# Designing an antibody against a plant thioredoxin-like protein

The target is a putative thioredoxin superfamily protein from asterids, or one domain of it: MAVQVPKSKPLTIKPSYSYPSEKMAVVTRLVKDRAVVIFSKSSCCICHSIKTLICSFGANPTVYELDERAGGQQIEKELIALGCKPCVPAVFIGQELVGGSNEIMSLHLKGKLVPLLIKERAIWL

The starting antibody Fv, with heavy (HC) and light (LC) chains each numbered sequentially: VH: QVQLVQSGAEVKKPGASVKVSCKAFGYTDTDYGTHWVRQAPGQGLEWVGWINDKKNEINYAQKFQGRVTMTRDTSISTAYMELSRLRSDDTAVYYCARLNDDDTIQLIWGQGTMVTVSS VL: DIQMTQSPSSVSASVGDRVTIACRASESVGYRLNWYQQRPGKAPQLLIYASYYLASGVPSRFSGSGSGTDFTLTINSLQPEDFATYYCQQNLNGTKTFGGGTKLEIK

The predicted pose of the binder on its target:
């Protein structure tokens, strides 16, 4: 059916990570082709809580523990540049930054988290 | 606007195979997948399996492993379910279902295909 | 496979009643529990997903609750169009299993 303007095959969620600056290059690569990505630190209790919540709906997030990997400081700089304060947890769903614990909990309490996970194919009906 | 249209009723002998089609209309090219559910006359619902249109992810209920094959032809927006070595207890209405192609959460169902297996 | 047990198997009720249907999983499914409504001769329709989220177009008199193994569908102020069979379904990763159904009939 060609009655509507063709949408690009990959869905682009606002805001797009279309700036190929060095400030964003690592985060862009790490979230590519992943339905859910959580940037975390192993010592962060709030990060664990957010991971547990998302997993409770059946999602399998890719978790990067920034205090346990080479290049973690670069990733922190990129997350701060995106406006993440604190820099973790930082949650991406459908390659789009959703935010930290406050933003995830807001979506959850408004009943919008699970629909987002379904539409971004992190979980299925 | 979106809908699923299934192939017509089938009558089969035990031991034969059946292939049911499910053509999607009004969908954009998304990876929501197609579920297959059956219902024997007077009985409850039974999940048969699921195929993801873009990830080639296929899951079958354990009961049907080795007898069911789910495929798709994206060029005509059609999913297929083939069940082999039919027996009388495979007599059922077979439904396909897909997630609605908008911002909401709803399943769209095909009209059902009656498959009758009798001697 | 995870077994899903619904109770009761049938219930008679009047328009305006509050009806509660239970569903139990043989092992924890977290929130991975859907409810379906099926009217006679029709395909099923998704009613509730993820234990308590209403599918699009479902009236607010329907609600779901529960997590883990025990789940409940509640219909407040029953309407004539609500007389149908209701199925729960676990959809935890890799397997999906329906309950046996609960038939809701006019008293």
């Amino acid at each position: 059916m060609a009655v509507q303007v063709p949408k690009s095959k990959p869905l682009t969620i606002k805001p797009s990570y279309s700036y190929p600056s060095e400030k964003m290059a690592v985060v862009t690569r790490l979230v590519k082709d992943r339905a859910v990505v959580i940037f975390s630190k192993s010592s962060c209790c709030i990060c664990h809580s957010i991971k547990t919540l998302i997993c409770s709906f059946g999602a399998n997030p890719t978790v990067y523990e920034l205090d346990e990997r080479a290049g973690g400081q670069q990733i922190e700089k990129e997350l701060i540049a995106l406006g993440c304060k604190p820099c973790v947890p930082a949650v991406f769903i459908g390659q789009e930054l959703v935010g930290g614990s406050n933003e995830i909990m807001s979506l959850h309490l408004k009943g919008k988290l699970v629909p987002l996970l379904i539409k971004e194919r992190a979980i299925w009906l | 606007q979106v809908q699923l249209v299934q192939s017509g009723a089938e009558v089969k002998k035990p031991g034969a195979s059946v292939k049911v089609s499910c053509k999607a209309f009004g969908y954009t090219d998304t990876d929501y997948g197609t579920h297959w559910v059956r219902q024997a006359p007077g009985q409850g619902l039974e999940w048969v399996g699921w195929i993801n249109d873009k990830k080639n992810e296929i899951n079958y209920a354990q009961k049907f492993q080795g007898r069911v094959t789910m495929t798709r032809d994206t060029s005509i927006s059609t999913a297929y379910m083939e069940l082999s070595r039919l027996r009388s207890d495979d007599t059922a209405v077979y439904y396909c279902a897909r997630l609605n192609d908008d911002d909401t959460i709803q399943l769209i169902w095909g009209q059902g295909t009656m498959v009758t297996v009798s001697s | 496979d995870i077994q899903m047990t619904q109770s009761p198997s049938s219930v008679s009720a009047s328009v305006g009643d509050r009806v509660t249907i239970a569903c139990r999983a043989s092992e924890s499914v977290g929130y991975r529990l859907n409810w379906y409504q099926q009217r006679p001769g029709k395909a099923p329709q998704l009613l509730i997903y993820a234990s308590y989220y209403l599918a699009s177009g479902v009236p607010s008199r329907f609600s779901g609750s529960g997590s883990g193994t025990d789940f409940t569908l509640t219909i407040n102020s029953l309407q004539p169009e609500d007389f149908a069979t209701y199925y729960c379904q676990q959809n935890l990763n890799g397997t999906k299993t329906f309950g046996g159904g609960t038939k809701l009939e006019i008293k």

Every structure and binding outcome here is a computed prediction, not a measurement.

## The light chain around target Phe57 and Val114

LC R32Q would impair recognition of the target. True?

Result: Not true; predicted recognition stays steady. LC Arg32 rests on target Phe57 and hydrogen-bonds to the backbones of Phe57 and Trp124. Glutamine gives up those bonds and lies against target Phe57 and Gly58. The pose shifts, and new contacts may compensate, including a salt bridge from HC Asp29 to target Arg121. The starting design remains the incumbent, the best so far.

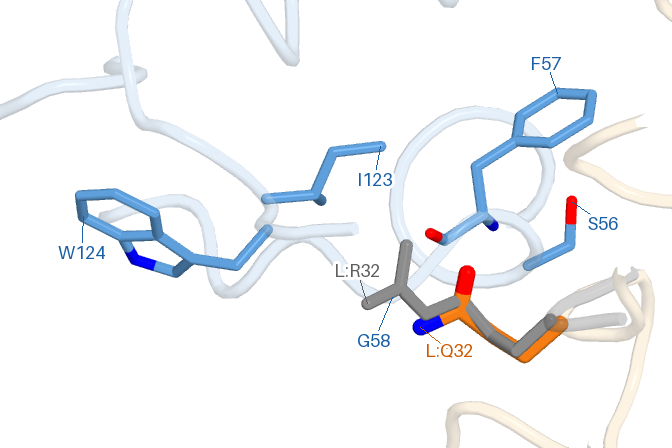
LC R32Q, with the old side chain gray, the new one orange, and target residues including Phe57, Gly58 and Trp124 blue. Here and below, any dashes link polar atoms that lie close in one sampled model; the text counts only contacts that most of the models share.

Which way does affinity move with HC Y32F + LC Y31N + LC N34R?

Result: Downward, in the model. LC Asn31 hydrogen-bonds to target Ser56, and LC Arg34 to the backbone of target Leu125. However, HC Phe32 loses the tyrosine's contact with target Lys119, and the backbone bonds from HC Asn100 and HC Asp102 to that lysine disappear. No single substitution can be blamed, and none is kept.

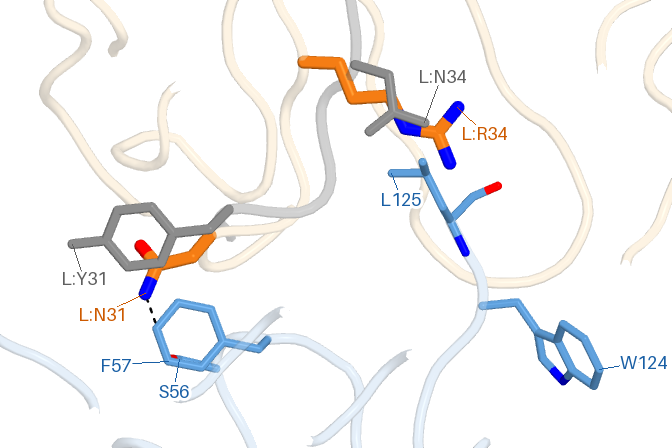
LC Y31N + LC N34R beside target Ser56, Phe57, Trp124 and Leu125.

How, does LC Y52N change binding?

Result: It leaves predicted binding as is. LC Tyr52 only grazes target Phe57 and His108, and asparagine makes no lasting contact, so the ring probably contributes little. The incumbent stays.

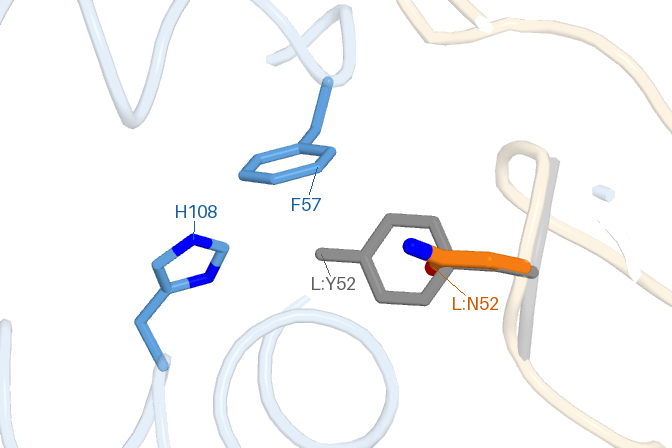
LC Y52N with target Phe57 and His108.

Is it true that LC Y49A would impair recognition?

Result: True; predicted recognition is severely impaired. Although a framework residue, LC Tyr49 lies against target Val114, Pro115, Ile118 and Leu125. Alanine merely brushes the last of these, probably leaving a hydrophobic patch poorly covered. The heavy chain also trades backbone bonds to target Lys119 for a salt bridge from HC Asp103. The tyrosine is retained.

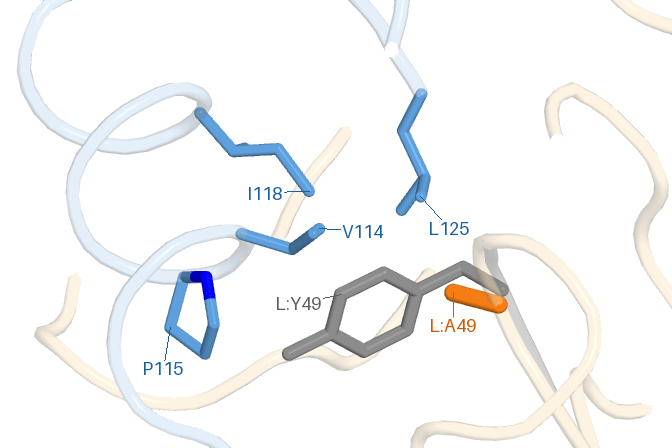
LC Y49A with target Val114, Pro115, Ile118 and Leu125.

Where does affinity go with HC D102W + LC R32W + LC A50V?

Result: It is predicted to fall. HC Trp102 keeps the backbone bond to target Lys119, and LC Val50 still meets target Val114. LC Trp32 touches target Phe57, Gly58 and Ile123 without arginine's hydrogen bonds, a loss that glutamine tolerates. The added bulk may disturb neighbouring packing, since LC Tyr49 loses target Val114. The variant is dropped.

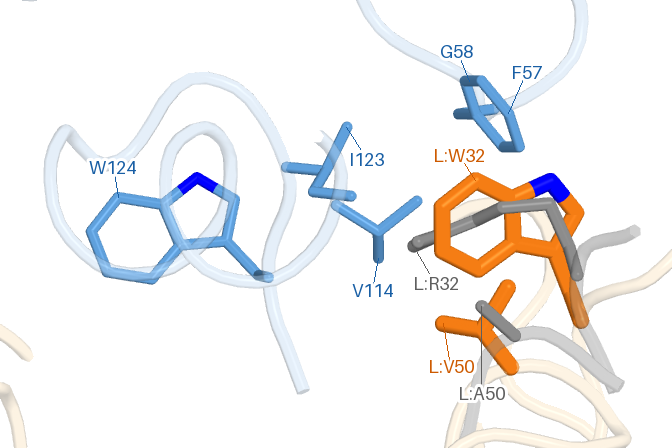
LC R32W + LC A50V with target Phe57, Gly58, Val114 and Ile123.

What does LC Y31S do to binding?

Result: Modelled binding is about the same. LC Tyr31 leans on target Phe57, whereas serine scarcely reaches it or Ser56. LC Tyr53 also slips off target Pro115. These contacts seem dispensable here, and the incumbent stands.

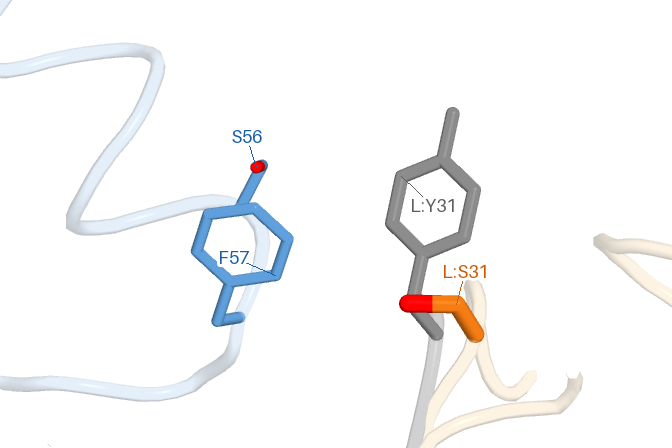
LC Y31S with target Ser56 and Phe57.

## Target Lys119, Arg121 and their surroundings

HC Y32D would impair recognition. True?

Result: Not true; recognition is predicted to improve. HC Tyr32 sits against target Lys119, while aspartate instead forms a salt bridge with target Arg121. HC Asn100 also gains a hydrogen bond to the lysine. A negative charge plausibly suits this basic stretch better than an aromatic ring. This variant becomes the incumbent.

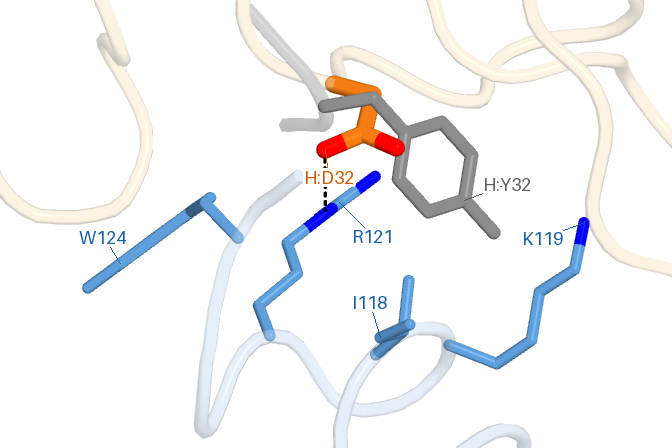
HC Y32D with target Ile118, Lys119, Arg121 and Trp124.

In which direction does HC D103Q + LC A50Y + LC Y53W move affinity?

Result: Nowhere; computed affinity stays put. LC Tyr50 reaches much farther than alanine, contacting target Phe57, Val114, Ile118, Ile123 and Trp124, and bonding to the Trp124 backbone. But LC Arg32 loses its bonds to the target backbone, LC Trp53 lacks the tyrosine's contact with target Pro115, and HC Gln103 remains peripheral. Gains and losses may cancel, and nothing is carried forward.

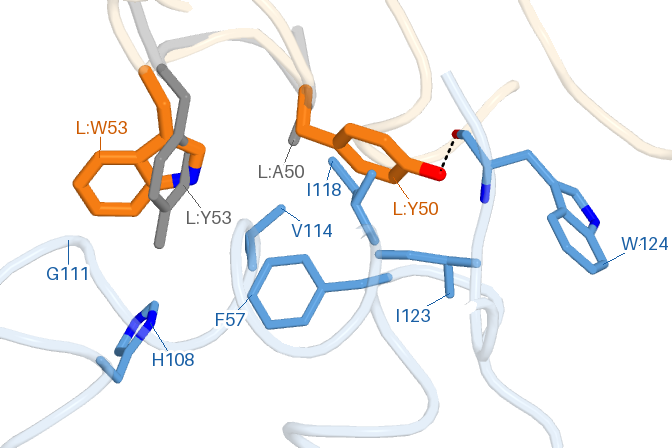
LC A50Y + LC Y53W with target residues including Phe57, Gly111, Val114 and Trp124.

How does HC T104E change binding?

Result: It leaves expected binding as is. HC Thr104 has a backbone hydrogen bond with target Lys119, while glutamate finds no stable partner. Simply placing an acid near a lysine does not ensure a salt bridge. The incumbent is unchanged.

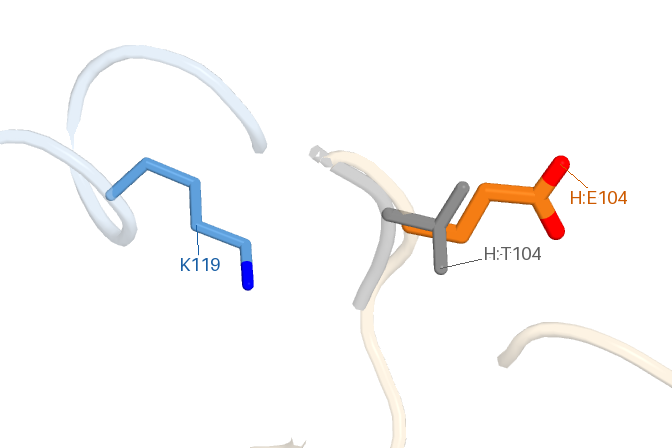
HC T104E with target Lys119.

Would HC D103F + LC Y31W + LC K96I impair recognition?

Result: Yes, the predicted loss is large. HC Asp103 only skims target Lys119, but phenylalanine engages Pro6, Ser8 and Lys9 near the target's N-terminus. LC Trp31 keeps the tyrosine's contacts with target Ser56 and Phe57, and LC Ile96, like lysine, hardly meets target Leu125. These contacts do not explain the drop. The variant is discarded.

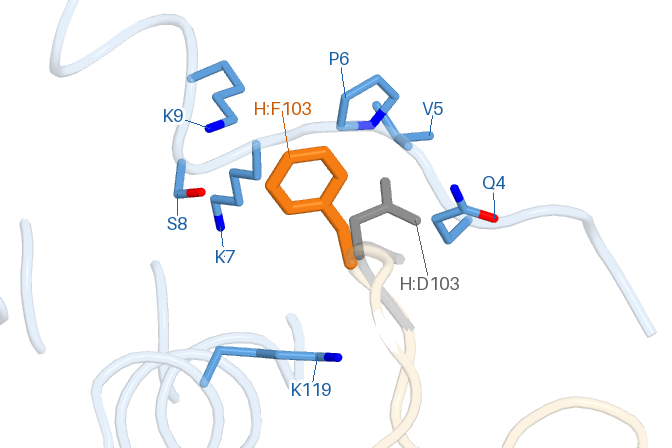
HC D103F, with the old binder laid onto the new pose, beside target residues including Pro6, Ser8, Lys9 and Lys119.

## Around the target's tail, Trp124 and Leu125

Which way does affinity move with LC N34Y?

Result: Downward, by prediction. Tyrosine presses on target Leu125, which LC Asn34 only brushes. Meanwhile HC Ile105 loses that leucine and HC Leu99 loses target Lys119. A large side chain may crowd this spot, which would also fit the earlier variant containing LC Arg34. Asparagine stays.

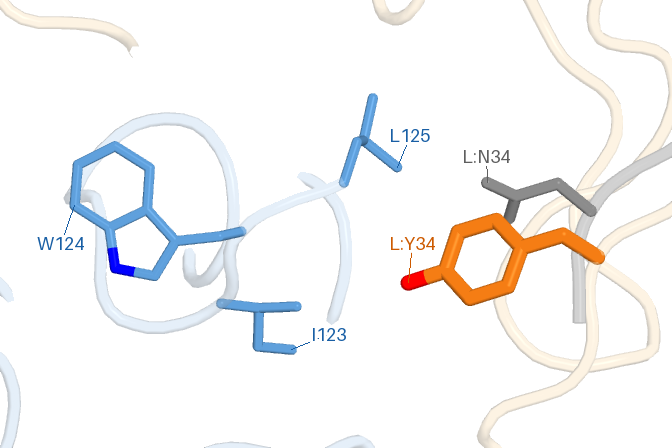
LC N34Y with target Ile123, Trp124 and Leu125.

Briefly, what does LC K96R do to binding?

Result: It boosts predicted binding. LC Lys96 makes only glancing contact with target Leu125, whereas arginine hydrogen-bonds to the backbones of both Trp124 and Leu125. Its longer reach and broad guanidinium group may suit the oxygens at the chain's end, outweighing some lost heavy-chain contacts. The new incumbent carries HC Y32D + LC K96R.

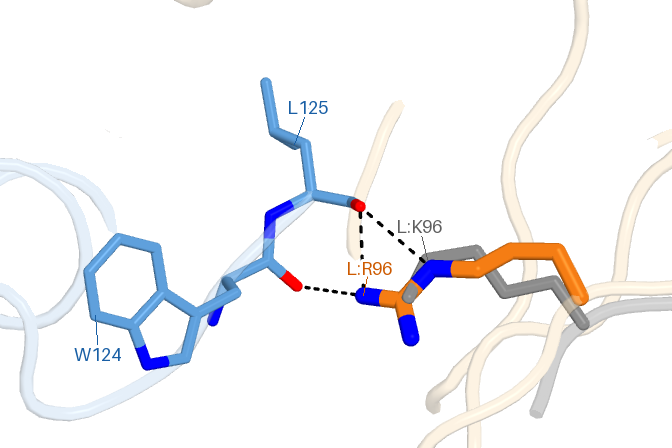
LC K96R with target Trp124 and Leu125.

HC N52K + HC D53G + LC R32V would impair recognition. True?

Result: Not true; modelled recognition improves. HC Lys52 lies against target Trp124, as asparagine does, and HC Gly53 grazes it where aspartate has no lasting contact. LC Val32 exchanges arginine's bonds to the target backbone for nonpolar contact with target Phe57. LC Ala50 settles onto target Phe57 and Val114, and LC Tyr31 gains a backbone bond to target Ser56. Closer packing may help, but the credit cannot be divided. All three substitutions enter the incumbent.

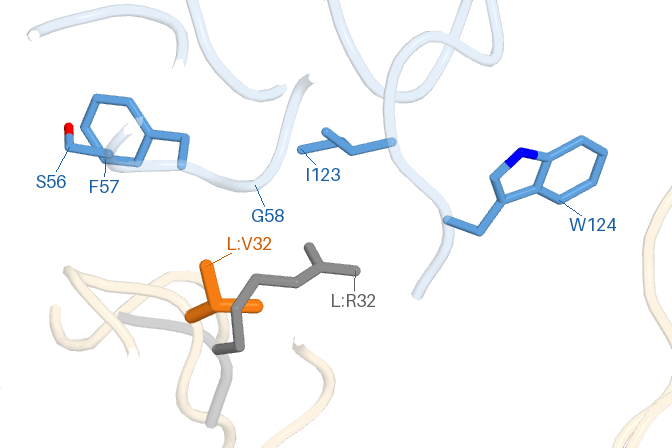
LC R32V with target residues including Ser56, Phe57 and Trp124.

Where does affinity go with LC R96A?

Result: Nowhere; the prediction holds about level. Alanine loses arginine's bond to the target Trp124 backbone, while HC His35 gains contact with target Leu125. That may compensate, or arginine may matter less in this altered interface. The incumbent keeps LC Arg96.

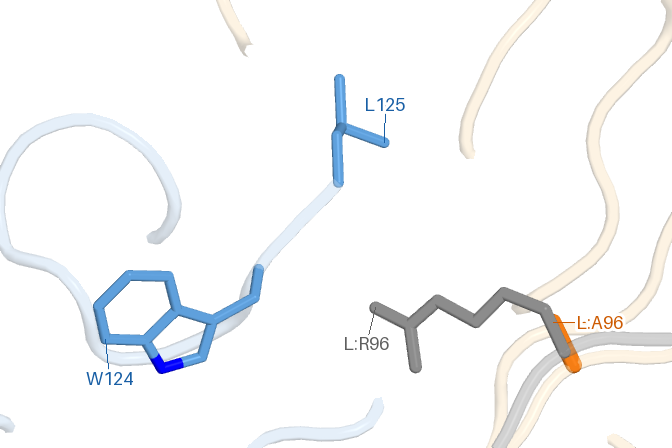
LC R96A with target Trp124 and Leu125.

## The whole interface

The best design carries HC Y32D + HC N52K + HC D53G + LC R32V + LC K96R. Its interface is modelled with confidence, and it is predicted to bind far better than the start.

Its sequence: VH: QVQLVQSGAEVKKPGASVKVSCKAFGYTDTDDGTHWVRQAPGQGLEWVGWIKGKKNEINYAQKFQGRVTMTRDTSISTAYMELSRLRSDDTAVYYCARLNDDDTIQLIWGQGTMVTVSS VL: DIQMTQSPSSVSASVGDRVTIACRASESVGYVLNWYQQRPGKAPQLLIYASYYLASGVPSRFSGSGSGTDFTLTINSLQPEDFATYYCQQNLNGTRTFGGGTKLEIK

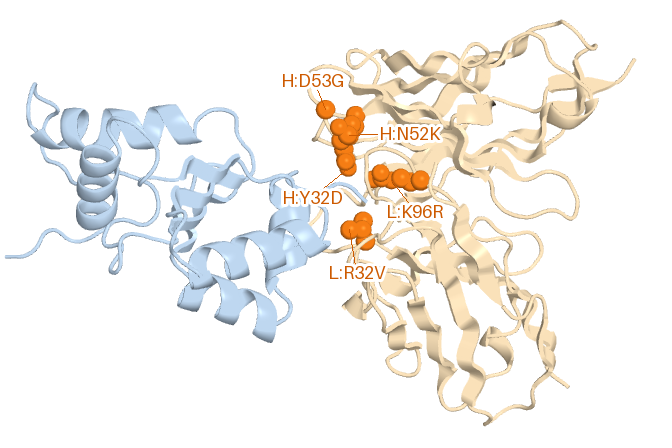
The final complex, with the target pale blue, the binder pale orange, and side chains that differ from the start as orange spheres.

What does this target want from a binder? The predictions favor covering its hydrophobic patch at Val114, Pro115, Ile118 and Leu125. The aromatic ring of LC Tyr49 has the clearest support, with LC Tyr53 and HC Ile105 alongside. Target Phe57 accepts compact nonpolar LC Val32 and LC Ala50, although other side chains are tolerated there.

Near target Arg121, the predictions favor an acid. HC Asp32 helps when introduced alone, though in the final model HC Asp29 makes the salt bridge.

At the tail, they favor packing against target Trp124, supplied by HC Trp50 and HC Lys52, and hydrogen-bond donors for the target backbone, supplied by HC His35, LC Asn91 and LC Arg96. That arginine's benefit appears to depend on its surroundings.

The predictions disfavor cutting LC Tyr49 back to alanine or enlarging LC Asn34 to tyrosine, and none of the variants adding several aromatic side chains at once improves modelled binding.